Teaching a Three-Helix Minibinder to Hold a Nuclease-Like Domain

The target is a TNase-like domain-containing protein from the bacterium Micropruina glycogenica, and the binder is a small helical protein of 75 residues. The structures here are modeled and the effects on binding are estimated from them; no experiment has tested either.

Target sequence: MATVRAAIAALAGCLLVTGCQLTSGHPTTTAAAAVELRRPRVVDGDTFDATDADGRRVRVRLIGVDAPEIRHGATPAQCGAVQAQQELRRLLATVASLQMVPDPNSVAVDRYGRRLGYVQIEAGDVALLLLRAGVVEAWGPRGAAAPTRLSDYRAAQQVAQDAGAGSWRTCGTLGR

Starting binder sequence: DDDDDDEDDEELEERFERDADRLYDKFFSARSLAELRAAKREAERLLRKYADNEEMRDRLENIRRAIDEAIRRRQ

Co-folded model of the target and the binder:
Amino acid sequence: MATVRAAIAALAGCLLVTGCQLTSGHPTTTAAAAVELRRPRVVDGDTFDATDADGRRVRVRLIGVDAPEIRHGATPAQCGAVQAQQELRRLLATVASLQMVPDPNSVAVDRYGRRLGYVQIEAGDVALLLLRAGVVEAWGPRGAAAPTRLSDYRAAQQVAQDAGAGSWRTCGTLGR
Amino acid sequence: DDDDDDEDDEELEERFERDADRLYDKFFSARSLAELRAAKREAERLLRKYADNEEMRDRLENIRRAIDEAIRRRQ
């Protein structure tokens, strides 16, 4: 009794695109391209001059740290300023070239014409080495996106403070 | 004699600081390609104005190069 047949041909679109995904295809090249710099010359504990690949002088400001200020006119140097300058000079004295890596959360140049970046040498991240030596503070601007390495830098600062490293022992507080 | 030279240098630096700050603010606030090109023209004007001072030229040249990079990213 009673027959109902409905045949519906279902299109089995078997689209197994294993073209997943690995996005191995195309890394975004607009992200942080490292720049080679040569012949560094230290200005103060977080700033140095160098020569880029075109032979032009560039002034580099290390992102994520702040060094005590050296003497400016009648304003005396802050405690630890000479130590920070000397430590940066020591770290950079052994290198013929270095890599500057932009921070995606920071502008490429500041109002003083300084290039803002992280600096890598064979021994590692220069700002991190300065923090471990206890001669600079981890620093990020209020009201802007934090530098991408700032949390690691704050952790390194805390270790240096707890150990009484460098200027933390002699100054109590650095600069700012 | 030397004091007069110091005052002239200080006055020059103050004028330059105001010009460089105004240029940087113009660059930083630019929201369009036309505004970036206006900032580039101002940078070039200041490079001529301060042509005789190497340190001032270097600072302005670095800002001009950053403006050029910003222009290229939008094209």

The starting binder lays two of its helices, helix 1 and helix 3, against the target. The surface they meet is rich in positive charge. The target's R56 and R115 sit in strands, while a loop running from V107 to G113 supplies small and greasy residues, exposed backbone, and another arginine, R111.

From helix 1, the binder's D21 forms a salt bridge with R111 of the target. Its Y24 hydrogen-bonds to the backbone of V109 and lies against V109, D110 and R111, and F28 rests on V107. From helix 3, D58 pairs with the target's R57 and E69 with R115. R59 hydrogen-bonds to the backbone of R111 and covers Y112, N62 does the same to the backbone of G113 while touching that residue, and A66 sits against V109. One binder residue looks out of place: R65 lies close to R56 and R115, positive facing positive.

Each mutant below is compared with the parent, meaning the best design so far. A mutant predicted to be better becomes the new parent; otherwise the parent stays.

The first mutant carries the replacement A66V, on helix 3. Mutant A66V against the parent: predicted far worse. In the parent, the small A66 sits against V109 of the target. With valine there, the model no longer settles on a trustworthy placement, so there are no new contacts to read. A likely reason is size: valine is bulkier than alanine, and this spot may have no room for it. The parent stays.

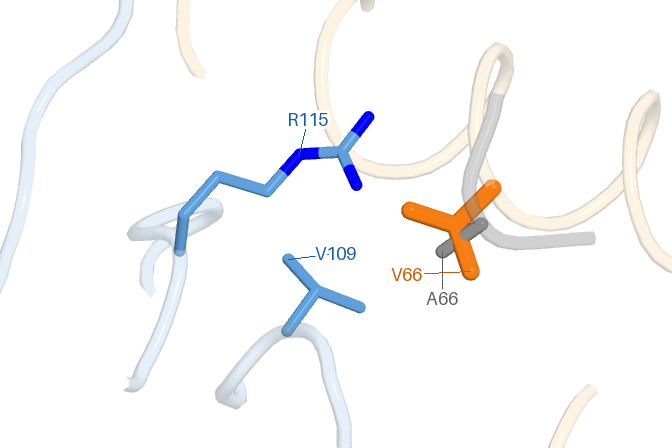
A66V in close-up, with the old side chain in gray, the new one in orange, and the target's V109 and R115 in blue. The close-ups each come from a single predicted structure, whose polar contacts are dashed; some don't hold up in repeat predictions, and the text doesn't count them.

The next replacement is Y24R, on helix 1. Against the target, the Y24R mutant is predicted to perform far worse than the parent. Y24 gives the parent both a hydrogen bond to the backbone of V109 and a broad contact with V109, D110 and R111. The arginine mutant has no reliable modeled pose. The swap trades an aromatic ring for a positive charge beside the target's own R111, and that probably counts against it. The parent is unchanged.

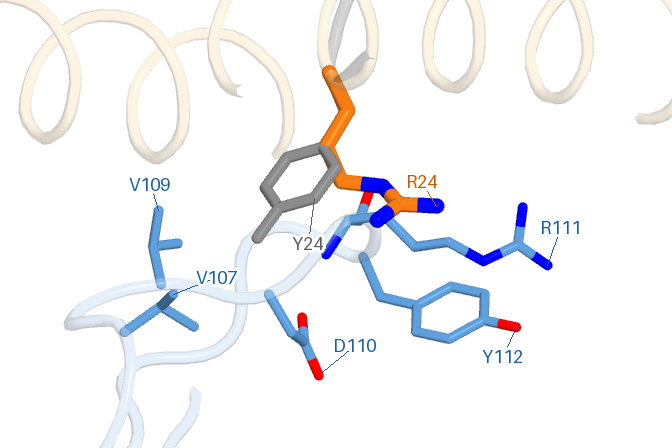
Y24R, with the variant laid onto the earlier design's pose, near the target's V107, V109, D110, R111 and Y112.

Now N62H, on helix 3. With N62H, the binder may well bind the target less avidly, by a plain margin in the prediction. Asparagine is small and polar, and in the parent it hydrogen-bonds to the backbone of G113 and touches that glycine. Histidine is also polar but larger, which may be the difficulty, although the model offers no dependable pose that would show it. The parent carries on as before.

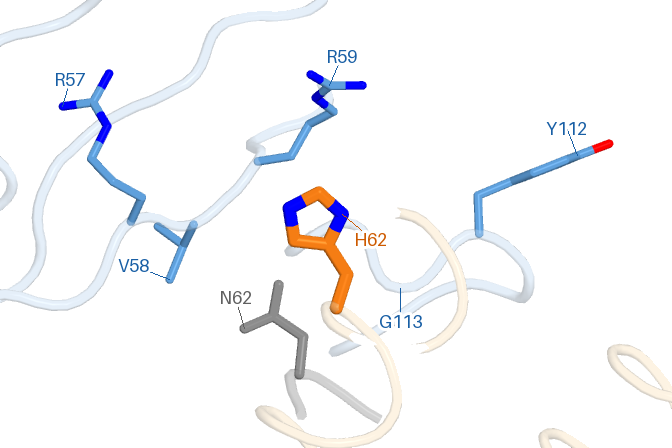
N62H in close-up, with the target's R57, V58, R59, Y112 and G113.

Position 24 comes up again, this time with Y24H. With Y24H, this binder is predicted to grip the target much worse than the parent does. Histidine keeps a ring, but a smaller and more polar one than tyrosine's. The loss of tyrosine's larger surface against V109, D110 and R111 is a plausible cause, but the mutant's placement is too uncertain to confirm it. The parent remains the starting design.

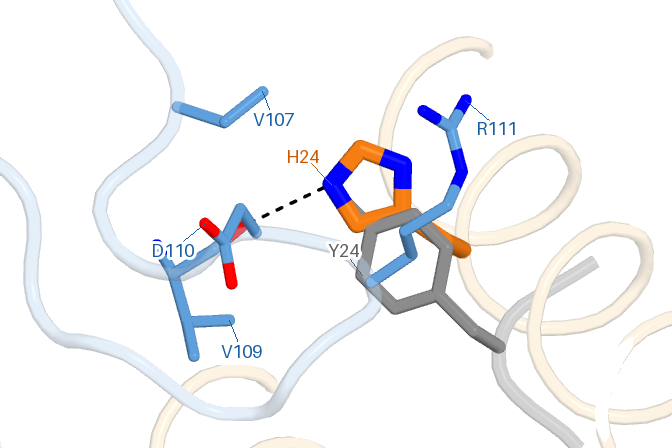
Y24H in close-up, with the target's V107, V109, D110 and R111.

The replacement F27Y falls on helix 1. Entry for F27Y: relative to the parent, predicted binding improves. The old phenylalanine makes only slight contact with V109 of the target, while the new tyrosine rests against both V107 and V109. The change adds one hydroxyl group to a ring that is otherwise the same, and the extra reach probably helps it cover the loop. In the same model, the binder's R65 is no longer crowded against R115. F27Y is carried forward, and the mutant becomes the parent.

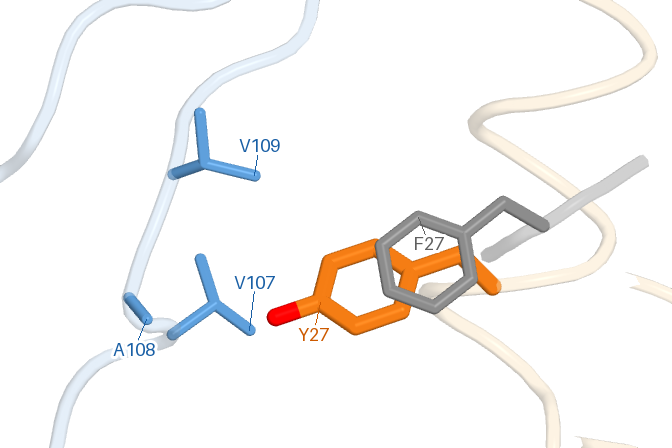
F27Y in close-up, with the target's V107, A108 and V109.

With Y27 in place, Y24H is tried once more. Mutant Y24H against the new parent: predicted worse. This time the pose can be read. H24 still hydrogen-bonds to the backbone of V109, adds a similar bond to the backbone of R111, and touches D110 and R111. What goes missing is contact with V109, both from position 24 itself and from the neighboring Y27. The likely reading is that the smaller, more polar ring covers the greasy valine less well, and an added hydrogen bond doesn't make up for it. The parent keeps Y24.

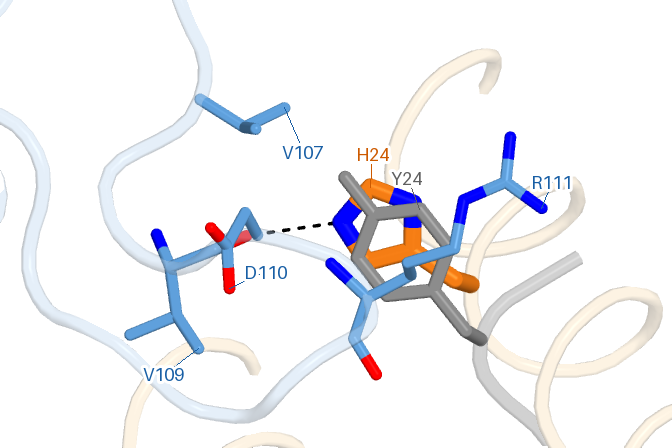
Y24H on the parent carrying Y27, with the target's V107, V109, D110 and R111.

R65Q, on helix 3, removes the positive charge that looked misplaced. Against the target, the R65Q mutant is predicted to perform worse than the parent. On paper, neutral glutamine should relieve the repulsion with the target's R56. In the model it only grazes R56 and R115. Perhaps the longer arginine offers useful contact that outweighs the clash of charges, but these contacts alone don't settle the matter. R65 stays in the parent.

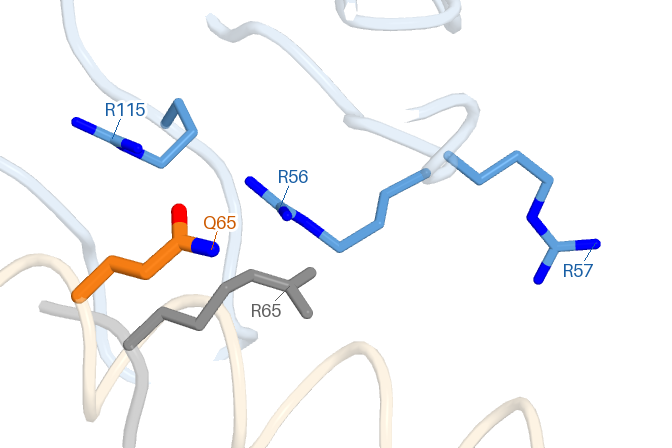
R65Q in close-up, with the target's R56, R57 and R115.

Next is R59T, also on helix 3. With R59T, the binder may well bind the target far less avidly, according to the prediction. In the parent, R59 hydrogen-bonds to the backbone of R111 and covers Y112. Threonine still touches Y112 and bonds to that residue's backbone instead, but the link to R111's backbone is gone. So is a salt bridge between the binder's D25 and the target's R111. Threonine is much shorter than arginine, which probably explains the lost reach. The parent is unchanged.

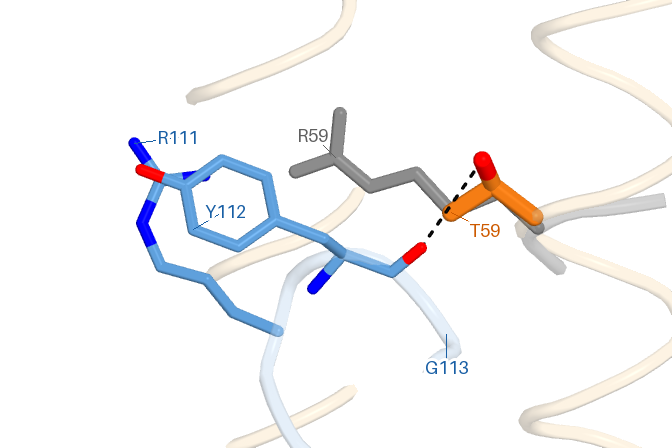
R59T in close-up, with the target's R111, Y112 and G113.

E69R reverses a charge on helix 3. With E69R, this binder is predicted to grip the target much worse than the parent. E69 is negative and forms a salt bridge with the target's R115. An arginine in its place sets positive against positive, so repulsion is the natural inference. The model gives no pose firm enough to show where the new side chain goes. The parent keeps E69.

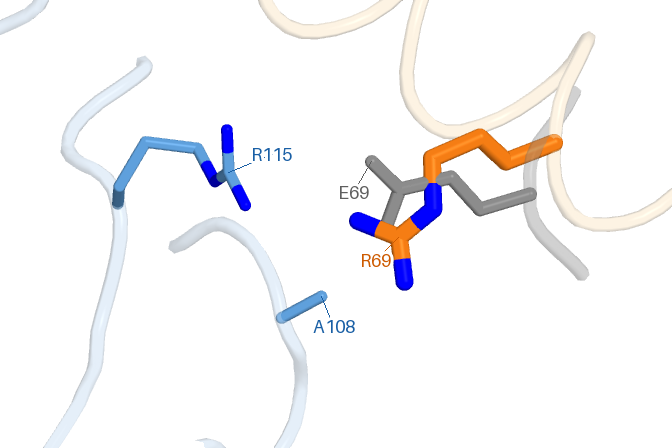
E69R in close-up, with the target's A108 and R115.

F28A trims a large aromatic side chain on helix 1 down to a single methyl group. Entry for F28A: relative to the parent, predicted binding improves. That is surprising from the contacts, because F28 rests on V107 of the target and A28 hardly reaches it. Nothing in the listed contacts accounts for the gain. It suggests only that the phenylalanine's contact with V107 isn't worth much here. F28A is carried forward, so the parent now holds both Y27 and A28.

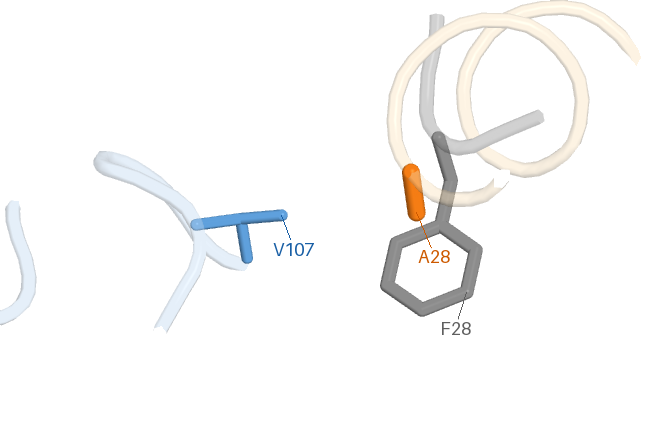
F28A in close-up, with the target's V107.

R73A lies near the end of helix 3. Mutant R73A against the parent: predicted about equivalent. R73 rests on A32 of the target in the parent, and the alanine has no lasting contact with the target. The whole pose also shifts a little, so the comparison isn't perfectly clean. The simplest inference is that this contact at the edge contributes little. With no predicted advantage, the replacement isn't adopted.

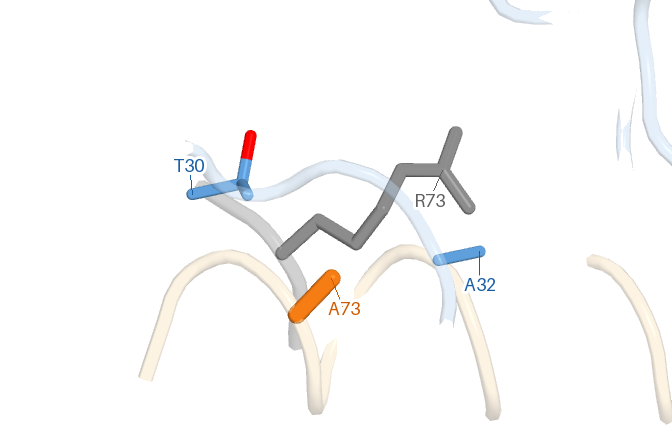
R73A in close-up, with the target's T30 and A32.

R65Q now gets a second trial, on the parent with Y27 and A28. Against the target, the R65Q mutant is predicted to perform far worse than this parent. Here R65 lies against R56 despite their matching charges, and glutamine hardly touches it. The binder's Y27 also loses a hydrogen bond to the backbone of A108. As before, the shorter side chain gives up contact, and that seems to cost more than the removed repulsion returns. R65 remains.

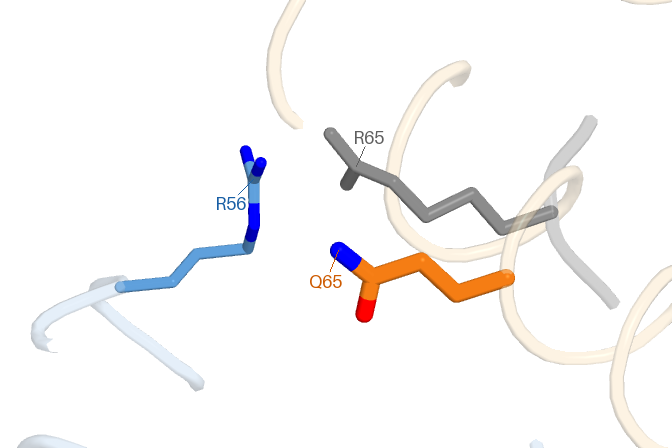
R65Q on the parent carrying Y27 and A28, with the target's R56.

R59K is a gentler change than R59T, since lysine is also long and positive. With R59K, the binder may well bind the target far less avidly, in the model's estimate. K59 still covers Y112 but loses the hydrogen bond to the backbone of R111. Elsewhere, the binder's Y24 loses its contact with V109, and R65 comes near R115, like charge to like. Keeping the charge is evidently not enough in this prediction; arginine's larger polar group may be what the site uses. The parent keeps R59.

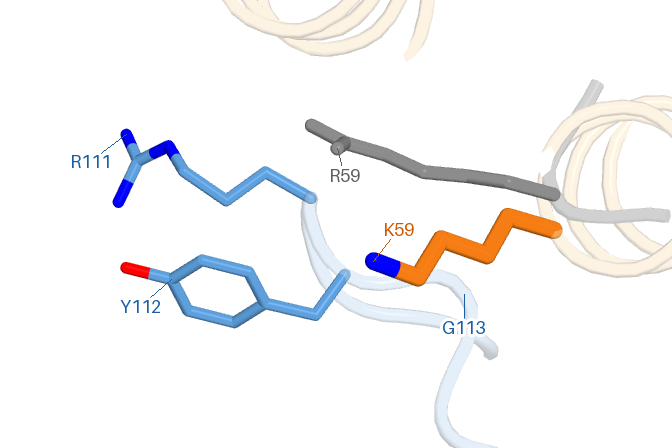
R59K in close-up, with the target's R111, Y112 and G113.

N62H is also tried again on the current parent. With N62H, this binder is predicted to grip the target worse than the parent. This time the mutant has a readable pose, though a shifted one. H62 still touches G113, but its hydrogen bond now goes to the backbone of R57, and the binder's D58 gains a salt bridge with that same arginine. These gains don't rescue the prediction. Histidine's greater bulk may disturb the fit beside glycine, but the shift makes any single cause uncertain. N62 stays.

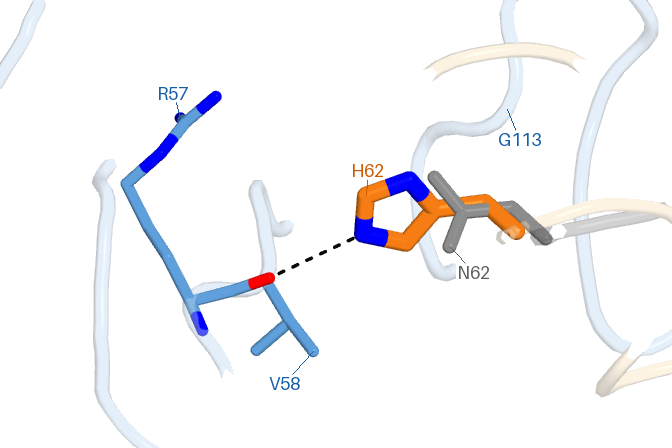
N62H on the parent carrying Y27 and A28, with the target's R57, V58 and G113.

R59T returns on the same parent. Entry for R59T: relative to the parent, predicted binding deteriorates by a large margin. Threonine still touches Y112, but it makes no hydrogen bond to the target, and the binder's Y24 loses both its bond to the backbone of V109 and its contact with that valine. The short side chain again appears unable to do arginine's work. The parent is unchanged.

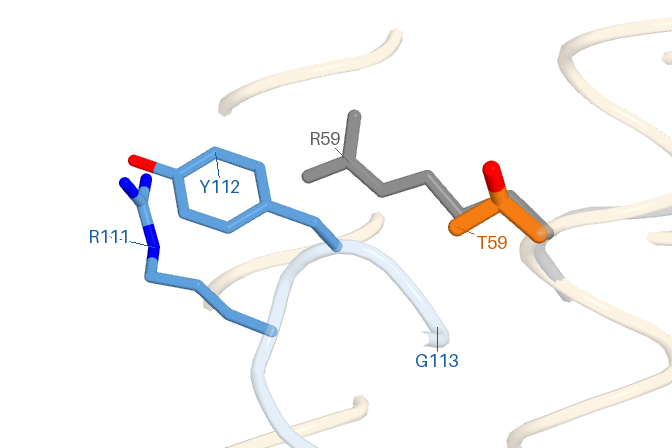
R59T on the parent carrying Y27 and A28, with the target's R111, Y112 and G113.

E69Q keeps nearly the size and shape of glutamate but removes its charge. Mutant E69Q against the parent: predicted far worse. The salt bridge between E69 and the target's R115 disappears, and the glutamine merely brushes A108. Because the two side chains are so alike in size, the negative charge itself is the likeliest thing missed. E69 stays.

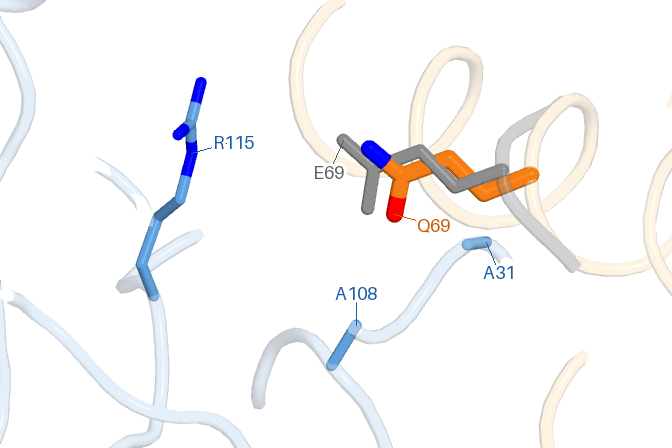
E69Q in close-up, with the target's A31, A108 and R115.

That was the last trial. The overall best is the starting design with two replacements, F27Y and F28A, and it is predicted to bind far better than the design it came from.

Final binder sequence: DDDDDDEDDEELEERFERDADRLYDKYASARSLAELRAAKREAERLLRKYADNEEMRDRLENIRRAIDEAIRRRQ

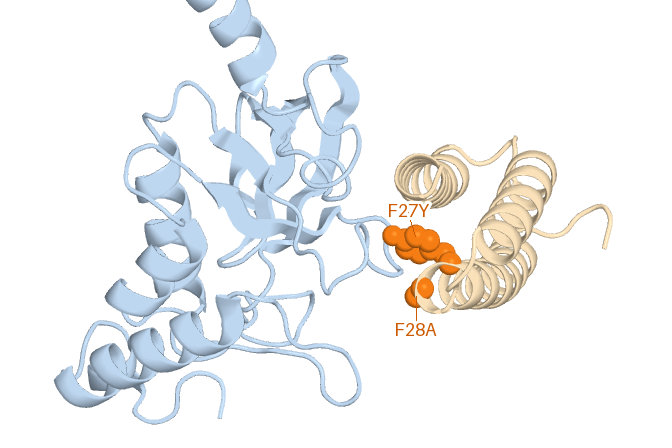
The whole final complex, with the target in pale blue, the binder in pale orange, and the side chains that differ from the start shown as orange spheres.

What does this target want from a binder? The predictions favor negative charge where the target shows arginine. At position 69 a glutamate facing R115 is preferred, and both a neutral and a positive replacement are predicted to cost a great deal. D21 and D25 pair with R111 in the final model, which fits the same idea, although neither was varied.

Against the loop around V109, the predictions favor tyrosine at positions 24 and 27. Position 24 tolerates neither arginine nor histidine well, while at 27 tyrosine is predicted to beat phenylalanine. Position 66 seems to want something as small as alanine, since valine fares far worse. Position 28 also does better with alanine than with phenylalanine, for reasons the contacts leave open.

Along the far side of the loop, position 59 calls for arginine, with its length and its hydrogen bond to the backbone of R111; lysine and threonine both fall well short. Position 62 favors asparagine over histidine beside G113. Position 65 is a caution against judging by charge alone, because arginine is predicted to outperform glutamine there even next to R56. Position 73 appears open to change.

The things to avoid, then, are positive charge at 24 or 69, added bulk at 66, and shortened side chains at 59 and 65. All of this is what the models favor, and it awaits a test at the bench.